Engineer: The target is a DUF4286 family protein from Actinomycetota: MPQAVYVVLTSPASPEREDEYNAWYDDVHLPEVTAVPGVTSARRYRMSEAQGRRFAELPGNHRYVALYHLDADDLAGVLDEIAARVADGRIVMSDALGADPAPVAVVFEAF
The starting antibody Fv, with its heavy chain (HC) and light chain (LC) each numbered sequentially, is: VH: EVQLQQSGPGLVKPSQTLSLTCAISGDSLKKSLVYWNWIRQSPSRGLEWLGRTYLTFYDSNDYAVSVKSRITINPDTSKNQFSLQLNSVTPEDTAVYYCARQRVLMDFWFASIVFDVWGQGTMVTVSS VL: QAVVTQPASVSGSPGQSITISCTGTSSDIRGWKFVSWYQQHPGKAPKLIIYEASKRPSGISYRFSGSKSGNTASLTISGLQAEDEANYYCSSGRQGFSFGGGTKVTVL

Predicted complex (target, then binder):
């Protein structure tokens, strides 16, 4: 079965809402996305100060990333199911999630 | 252009099974980010969602709690149709029944969902 | 399931603006981003006129506008015309979708 990593870069809506954003993401959103069949694990990371100025800025200058490991015959189907569950409320979204700059997402397949 | 054409009897006796069919033209029953729904309307309850089917990655049916014990929605991909069966009907099941397409609309990560195409409606009377 | 409430009727004269409210008591934090409005003339199927609280599908008159604040969504019909006489339903986008009870709009 194809294995992949789904990479999602996000930011809080404002500095004042960062604690709310992290609490929602960690306690509600991450478990709900991980419950989608084909999502095997997930973890969030904050940009490390250890990197200093070694590397270029990310798109949208996001400082948080969620990594979701995917293992499914139909990777596009997993992504579509995530979108469907966001639309129907089984995956809860928060106003504490920043919309501008927009979240950035990409999928990389293992080879 | 997507069209939903309903068929089925308009008169059903109490305790029997109500059966309706929705034929899809201009779209495919097995399509990502699309749900196929049954909704009914009566003067006493207004518009009432009954259930839906979703046939792509994870085939599943969702049913309204009020009818969950009596309802079945059956997709038929070979005929590009989906049906409603409602068992053990009473006069309170008298309504206009609609099939409807529900689409997930993507706007970055803020997906939304709408009933954008409706069948013509079928008046079903439950009476002796 | 979310419960949404609408007034039973609203009336106005031709050329006036009217507003229909849709109020939720739902615990759904996101519910009001996904509010949709449907118009239904007698004997016809409902027709989508507003989605995502304020967006119009192609072919829907600019006289129809939507907004939301807190637990209340609003549909405004400006320049009221006889053909606007219909029932109007709001719906939240949650699984198990709740329709409002409908509002009969009468053009005097």
């Amino acid at each position: 079965m194809p294995q992949a990593v789904y990479v999602v870069l996000t930011s809080p809506a404002s500095p004042e809402r960062e604690d709310e954003y992290n609490a929602w993401y960690d306690d509600v959103h991450l478990p709900e996305v991980t419950a989608v069949p084909g999502v095997t694990s997930a973890r969030r990371y904050r940009m490390s100060e250890a990197q200093g100025r070694r590397f270029a800025e990310l798109p949208g200058n996001h400082r948080y990333v969620a990594l979701y490991h995917l293992d499914a015959d139909d990777l596009a189907g997993v992504l579509d199911e995530i979108a469907a569950r966001v639309a129907d409320g089984r995956i809860v979204m928060s106003d504490a999630l920043g919309a501008d700059p927009a979240p950035v997402a990409v999928v990389f397949e293992a080879f | 252009e997507v069209q939903l054409q309903q068929s089925g009897p308009g008169l059903v006796k109490p305790s029997q099974t109500l059966s309706l069919t929705c034929a899809i033209s201009g779209d495919s029953l097995k399509k990502s980010l699309v749900y196929w729904n049954w909704i009914r309307q009566s003067p006493s309850r207004g518009l009432e969602w009954l259930g839906r089917t979703y046939l792509t990655f994870y085939d599943s049916n969702d049913y309204a709690v009020s009818v969950k014990s009596r309802i079945t929605i059956n997709p038929d991909t070979s005929k590009n149709q989906f049906s409603l069966q409602l068992n053990s009907v009473t006069p309170e099941d008298t309504a206009v029944y609609y099939c409807a397409r529900q689409r997930v609309l993507m706007d970055f990560w803020f997906a939304s969902i709408v009933f954008d195409v409706w069948g013509q409606g079928t008046m079903v009377t439950v009476s002796s | 399931q979310a419960v949404v409430t609408q007034p039973a009727s609203v009336s106005g004269s031709p050329g006036q603006s009217i507003t229909i409210s849709c109020t939720g008591t739902s615990s759904d934090i996101r519910g009001w981003k996904f509010v949709s409005w449907y118009q239904q003339h007698p004997g016809k199927a409902p027709k989508l006129i507003i989605y995502e609280a304020s967006k119009r599908p192609s072919g829907i008159s600019y006289r129809f506008s939507g907004s939301k604040s807190g637990n209340t969504a609003s549909l405004t019909i400006s320049g009221l015309q006889a053909e606007d006489e219909a029932n109007y339903y709001c719906s939240s986008g949650r699984q198990g979708f709740s329709f409002g009870g409908g509002t009969k709009v009468t053009v005097l």

Analyst: All structures and binding effects here are computed, not measured.

Engineer: What does HC F110W do to the starting design?

Analyst: It scores about level. In CDR-H3, the phenylalanine rests against the target's M93, L97 and A99, while the larger tryptophan keeps only M93. HC Y58 gains a hydrogen bond to the backbone of target P37, perhaps offsetting that loss. The starting design remains the template, the best so far.

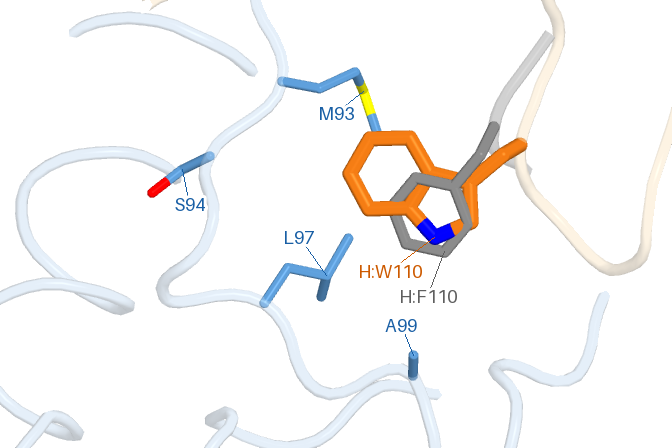
HC F110W near target M93, S94, L97 and A99, with the old side chain gray, the new one orange and target residues blue. The close-ups each come from a single predicted structure, whose polar contacts are dashed; the description keeps to bonds found in a majority of the models.

Engineer: And HC Y35W, in CDR-H1?

Analyst: Predicted binding hardly changes, so the tyrosine stays. Its hydrogen bond to target D88 gives way to tryptophan packing against target A84. HC F108 reaches target A83, while HC F57 and V104 lose packing. The exchanges seem to cancel.

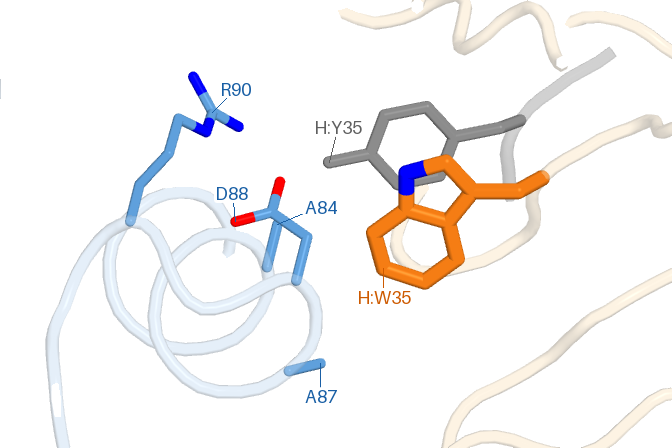
HC Y35W with target A84, A87, D88 and R90.

Engineer: How does the candidate with HC S60Y fare?

Analyst: It is predicted to bind far better and becomes the template. The CDR-H2 serine has no lasting contact, whereas tyrosine reaches the target's D88 and R90. A broad ring can lie against the carbon portions of charged side chains, which probably outweighs the loss of HC S32's hydrogen bond to target D80 and some packing by HC F57 and V104.

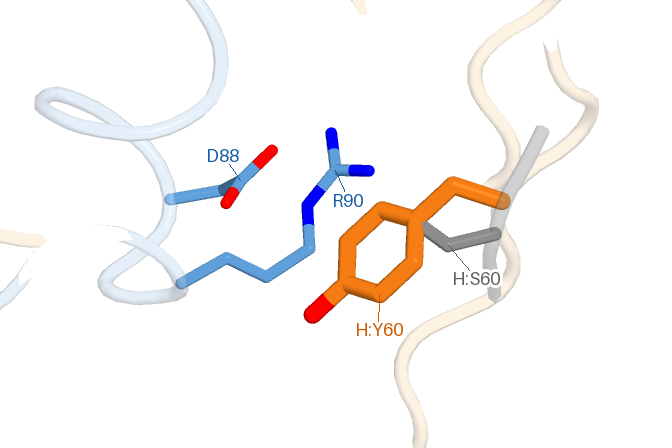
HC S60Y with target D88 and R90, the old binder laid onto the new pose.

Engineer: What about HC F110W on this template?

Analyst: It scores much the same and is not kept. Here the phenylalanine only grazes target A99, while tryptophan settles against L97 and A99, and LC R30 gains a salt bridge to target D95. Why these additions bring no benefit is unclear.

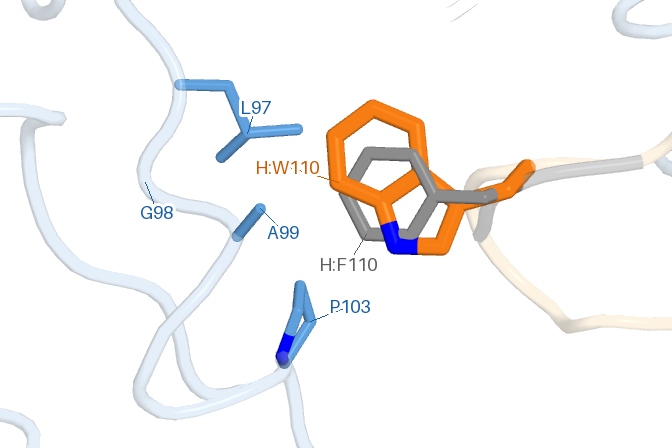
HC F110W beside target L97, G98, A99 and P103.

Engineer: Suppose CDR-L1 carries LC R30H.

Analyst: The prediction is essentially unchanged. The arginine has no stable partner in the template, and histidine lies against the target's D95 and A99. Touching this loop is apparently not enough, and arginine stays.

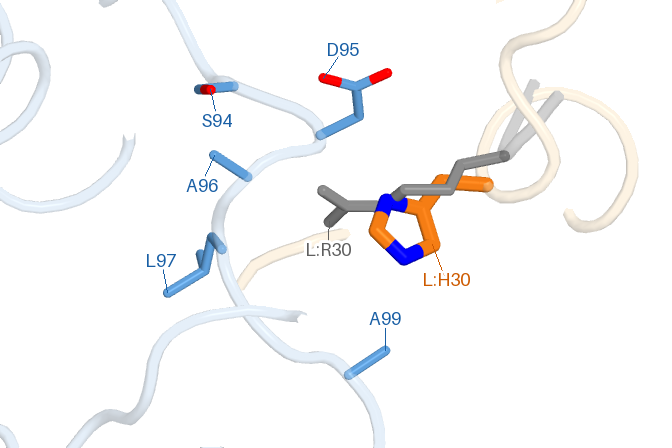
LC R30H with target S94, D95, A96, L97 and A99.

Engineer: What happens with HC T56S, W109Y and F110W together?

Analyst: That candidate scores above the template and replaces it, carrying all three forward. HC S56 gives up the threonine's hydrogen bond to target E81. HC W109 lies against target V8, P103 and A105; tyrosine drops A105 but adds H29, M93 and L97, with a hydrogen bond to H29. HC W110 now spreads over target M93, L97, G98, A99 and P103.

The slimmer tyrosine may suit this largely nonpolar site and let its neighbor settle. However, HC F110W alone is neutral and the other mutations are not isolated, so the credit belongs to the combination.

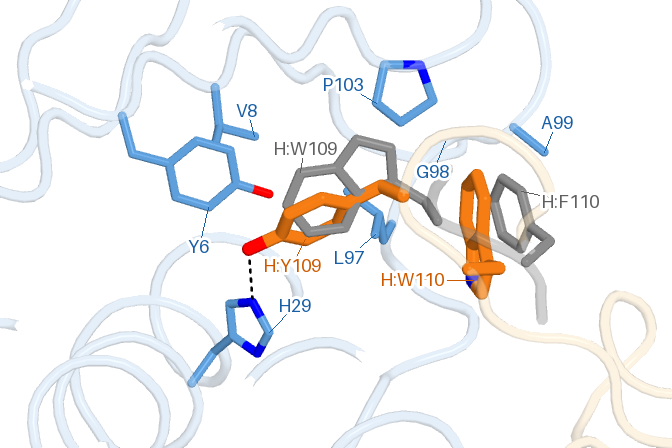
HC W109Y and F110W among target Y6, V8, H29, L97, G98, A99 and P103.

Engineer: What does HC Y60Q do?

Analyst: It is predicted to bind far worse and is dropped. Glutamine merely brushes target R90, where the ring covers both D88 and R90, and the pose shifts. HC Y35 trades hydrogen bonds to target D88 and the A84 backbone for one to R90, and HC S32 leaves target D80. HC R52 gains a salt bridge to target D88 but comes close to the likewise positive R90. The ring may help hold this region in register.

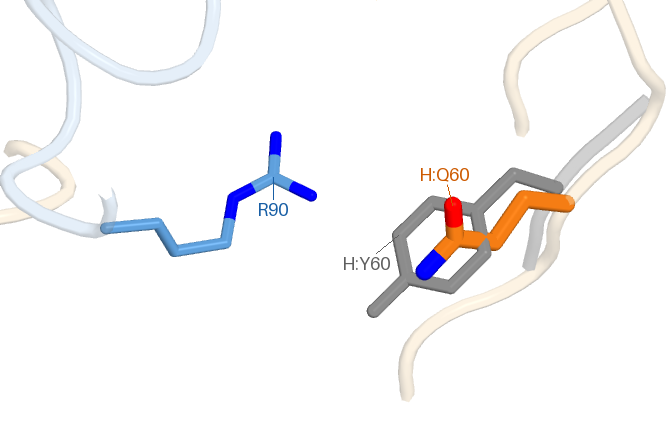
HC Y60Q with target R90, the old binder laid onto the new pose.

Engineer: And LC Q95G, in CDR-L3?

Analyst: It scores on a par with the template, which stands. Glutamine and glycine both only skim the target's A87, D88 and G89, so the side chain seems to contribute little.

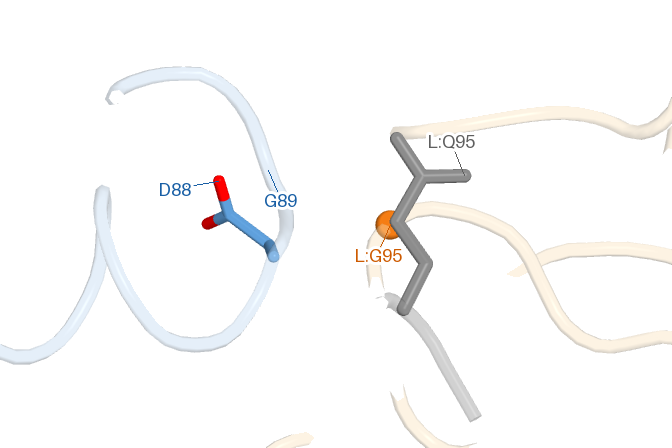
LC Q95G with target D88 and G89, the old binder laid onto the new pose.

Engineer: Does LC R94K, next door, matter?

Analyst: Predicted binding stays about the same, and arginine is retained. It lightly touches the target's A87, M93 and D95. Lysine keeps the positive charge and the first two contacts, so little is exchanged.

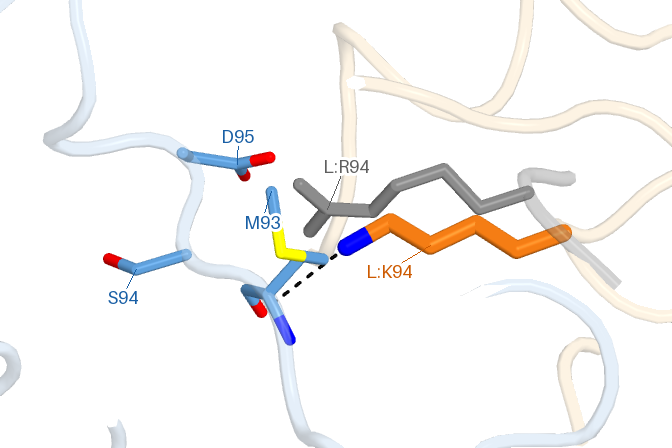
LC R94K near target M93, S94 and D95.

Engineer: How about combining HC Y35L, HC Y109D and LC R30F?

Analyst: The candidate scores far below the template and is set aside. No reliable pose emerges, so I can only describe what is removed. HC Y35 hydrogen-bonds to target D88 and the A84 backbone, and LC R30 to the backbone of target L97; leucine and phenylalanine side chains cannot do that. Aspartate would put a charge into the mostly nonpolar site that HC Y109 fills. Burying charge is usually costly, but no single mutation can be blamed.

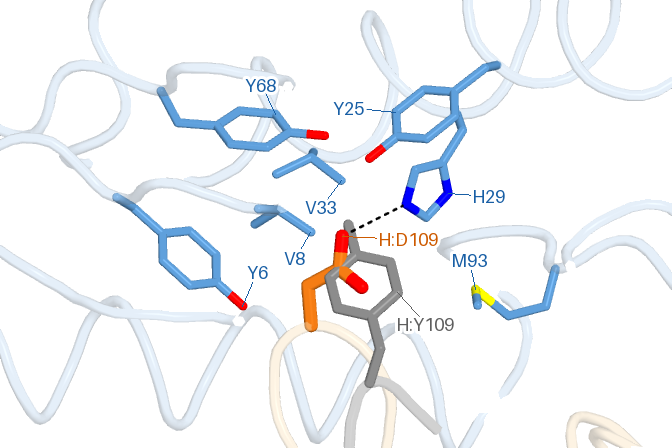
HC Y109D with target Y6, V8, Y25, H29, V33, Y68 and M93.

Engineer: What comes of HC I113L, in CDR-H3?

Analyst: It is predicted to bind better, making it the new template. Isoleucine scarcely reaches target A87, while leucine, branching farther from the backbone, sits against it. HC A111 gains packing on target V86, and HC R52 a hydrogen bond to the D88 backbone, although HC S32 and L33 lose packing on target D80 and A84. A closer fit against this helix is the likely reason.

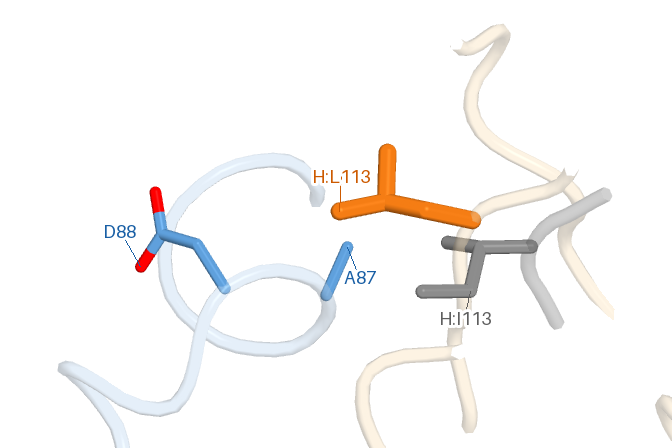
HC I113L beside target A87 and D88.

Engineer: How does HC Y60Q behave with that leucine present?

Analyst: It scores below the template, so tyrosine stays. This time glutamine lies against target R90 and hydrogen-bonds to it, but does not cover D88. LC Q95 also leaves target D88, and HC F57 and Y58 rearrange their contacts. A polar link to R90 apparently cannot replace a ring spanning both residues.

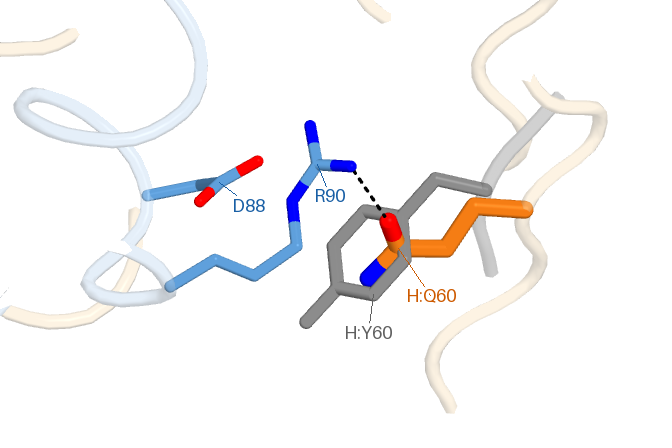
HC Y60Q with target D88 and R90.

Engineer: What about LC K33N, R94P and F97I together?

Analyst: They score about even with the template and are not adopted. LC positions 33 and 97 have no persistent contact before or after. In this template, LC R94 rests on target M93, hydrogen-bonds to its backbone and forms a salt bridge with D95. Proline loses all of that, and HC R52's bond to the target D88 backbone goes too. The contacts do not explain why this costs so little.

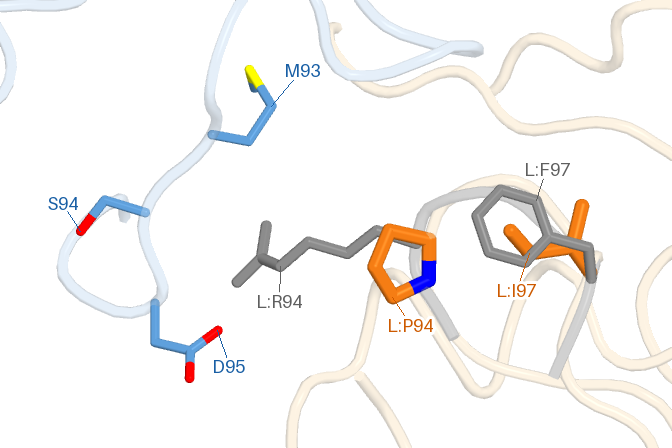
LC R94P and F97I with target M93, S94 and D95.

Engineer: And LC Q95G on the current template?

Analyst: Again, predicted binding barely moves, and glutamine stays. It now packs against target D88 and G89, whereas glycine just grazes A87 and D88. HC R52 loses its bond to the target D88 backbone, and HC Y58 leaves target E81. These contacts appear dispensable.

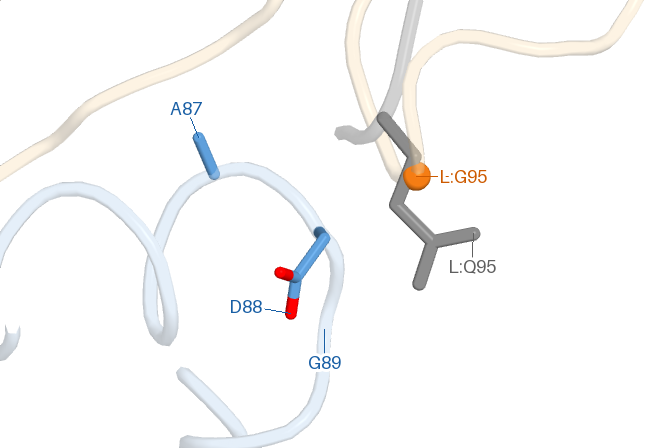
LC Q95G near target A87, D88 and G89.

Engineer: What do HC Y58Q, LC R30T and LC R94H do as a set?

Analyst: The candidate scores roughly the same, leaving the template in place. HC Q58 keeps target P37 and swaps packing on E81 for a hydrogen bond to R85. LC T30 loses the bond to the target L97 backbone, and LC H94 retains only a faint touch on target M93. HC R52 and LC Q95 lose contacts with target D88, but HC F57 gains target P37, V78 and E81, which may compensate.

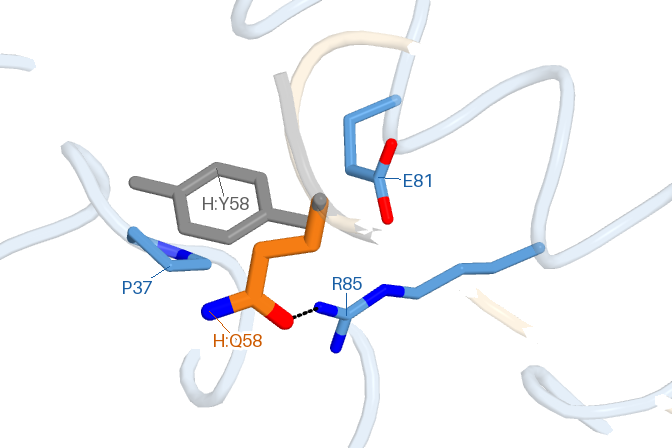
HC Y58Q with target P37, E81 and R85.

Engineer: Which design is best overall?

Analyst: The one carrying HC T56S, S60Y, W109Y, F110W and I113L. It is predicted to bind far better than the start, with a confidently modelled interface: VH: EVQLQQSGPGLVKPSQTLSLTCAISGDSLKKSLVYWNWIRQSPSRGLEWLGRTYLSFYDYNDYAVSVKSRITINPDTSKNQFSLQLNSVTPEDTAVYYCARQRVLMDFYWASLVFDVWGQGTMVTVSS VL: QAVVTQPASVSGSPGQSITISCTGTSSDIRGWKFVSWYQQHPGKAPKLIIYEASKRPSGISYRFSGSKSGNTASLTISGLQAEDEANYYCSSGRQGFSFGGGTKVTVL

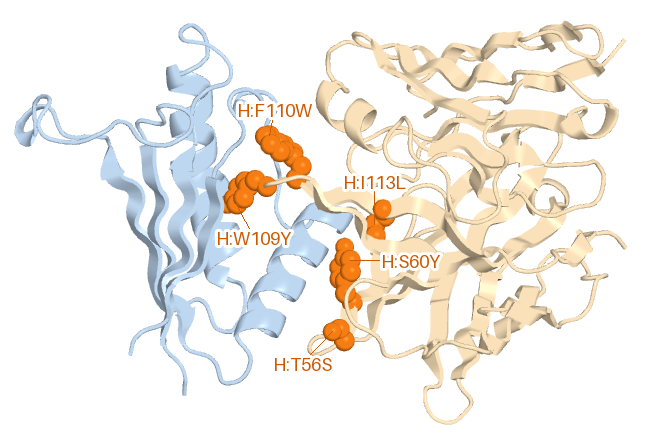
The whole final complex, target pale blue and binder pale orange, with side chains that differ from the start as orange spheres.

Engineer: So what does this target want from a binder?

Analyst: The predictions favor heavy-chain packing in two areas. Around the target's D80 to D88 helix, they favor tyrosine at HC 60 across target D88 and R90, and leucine at HC 113 against target A87. HC Y35 and R52 add hydrogen bonds to target D88, though tryptophan at HC 35 is tolerated in the starting design. In the site lined by target V8, M93, L97 and P103, they favor the aromatic pair HC Y109 and W110, adopted together with HC S56, with the tyrosine bonding to target H29.

The light-chain positions look more permissive, even where a salt bridge to target D95 is lost. The predictions argue against glutamine at HC 60 and, less certainly because the mutations come together, against placing a charge at HC 109 while removing the hydrogen bonds of HC Y35 and LC R30.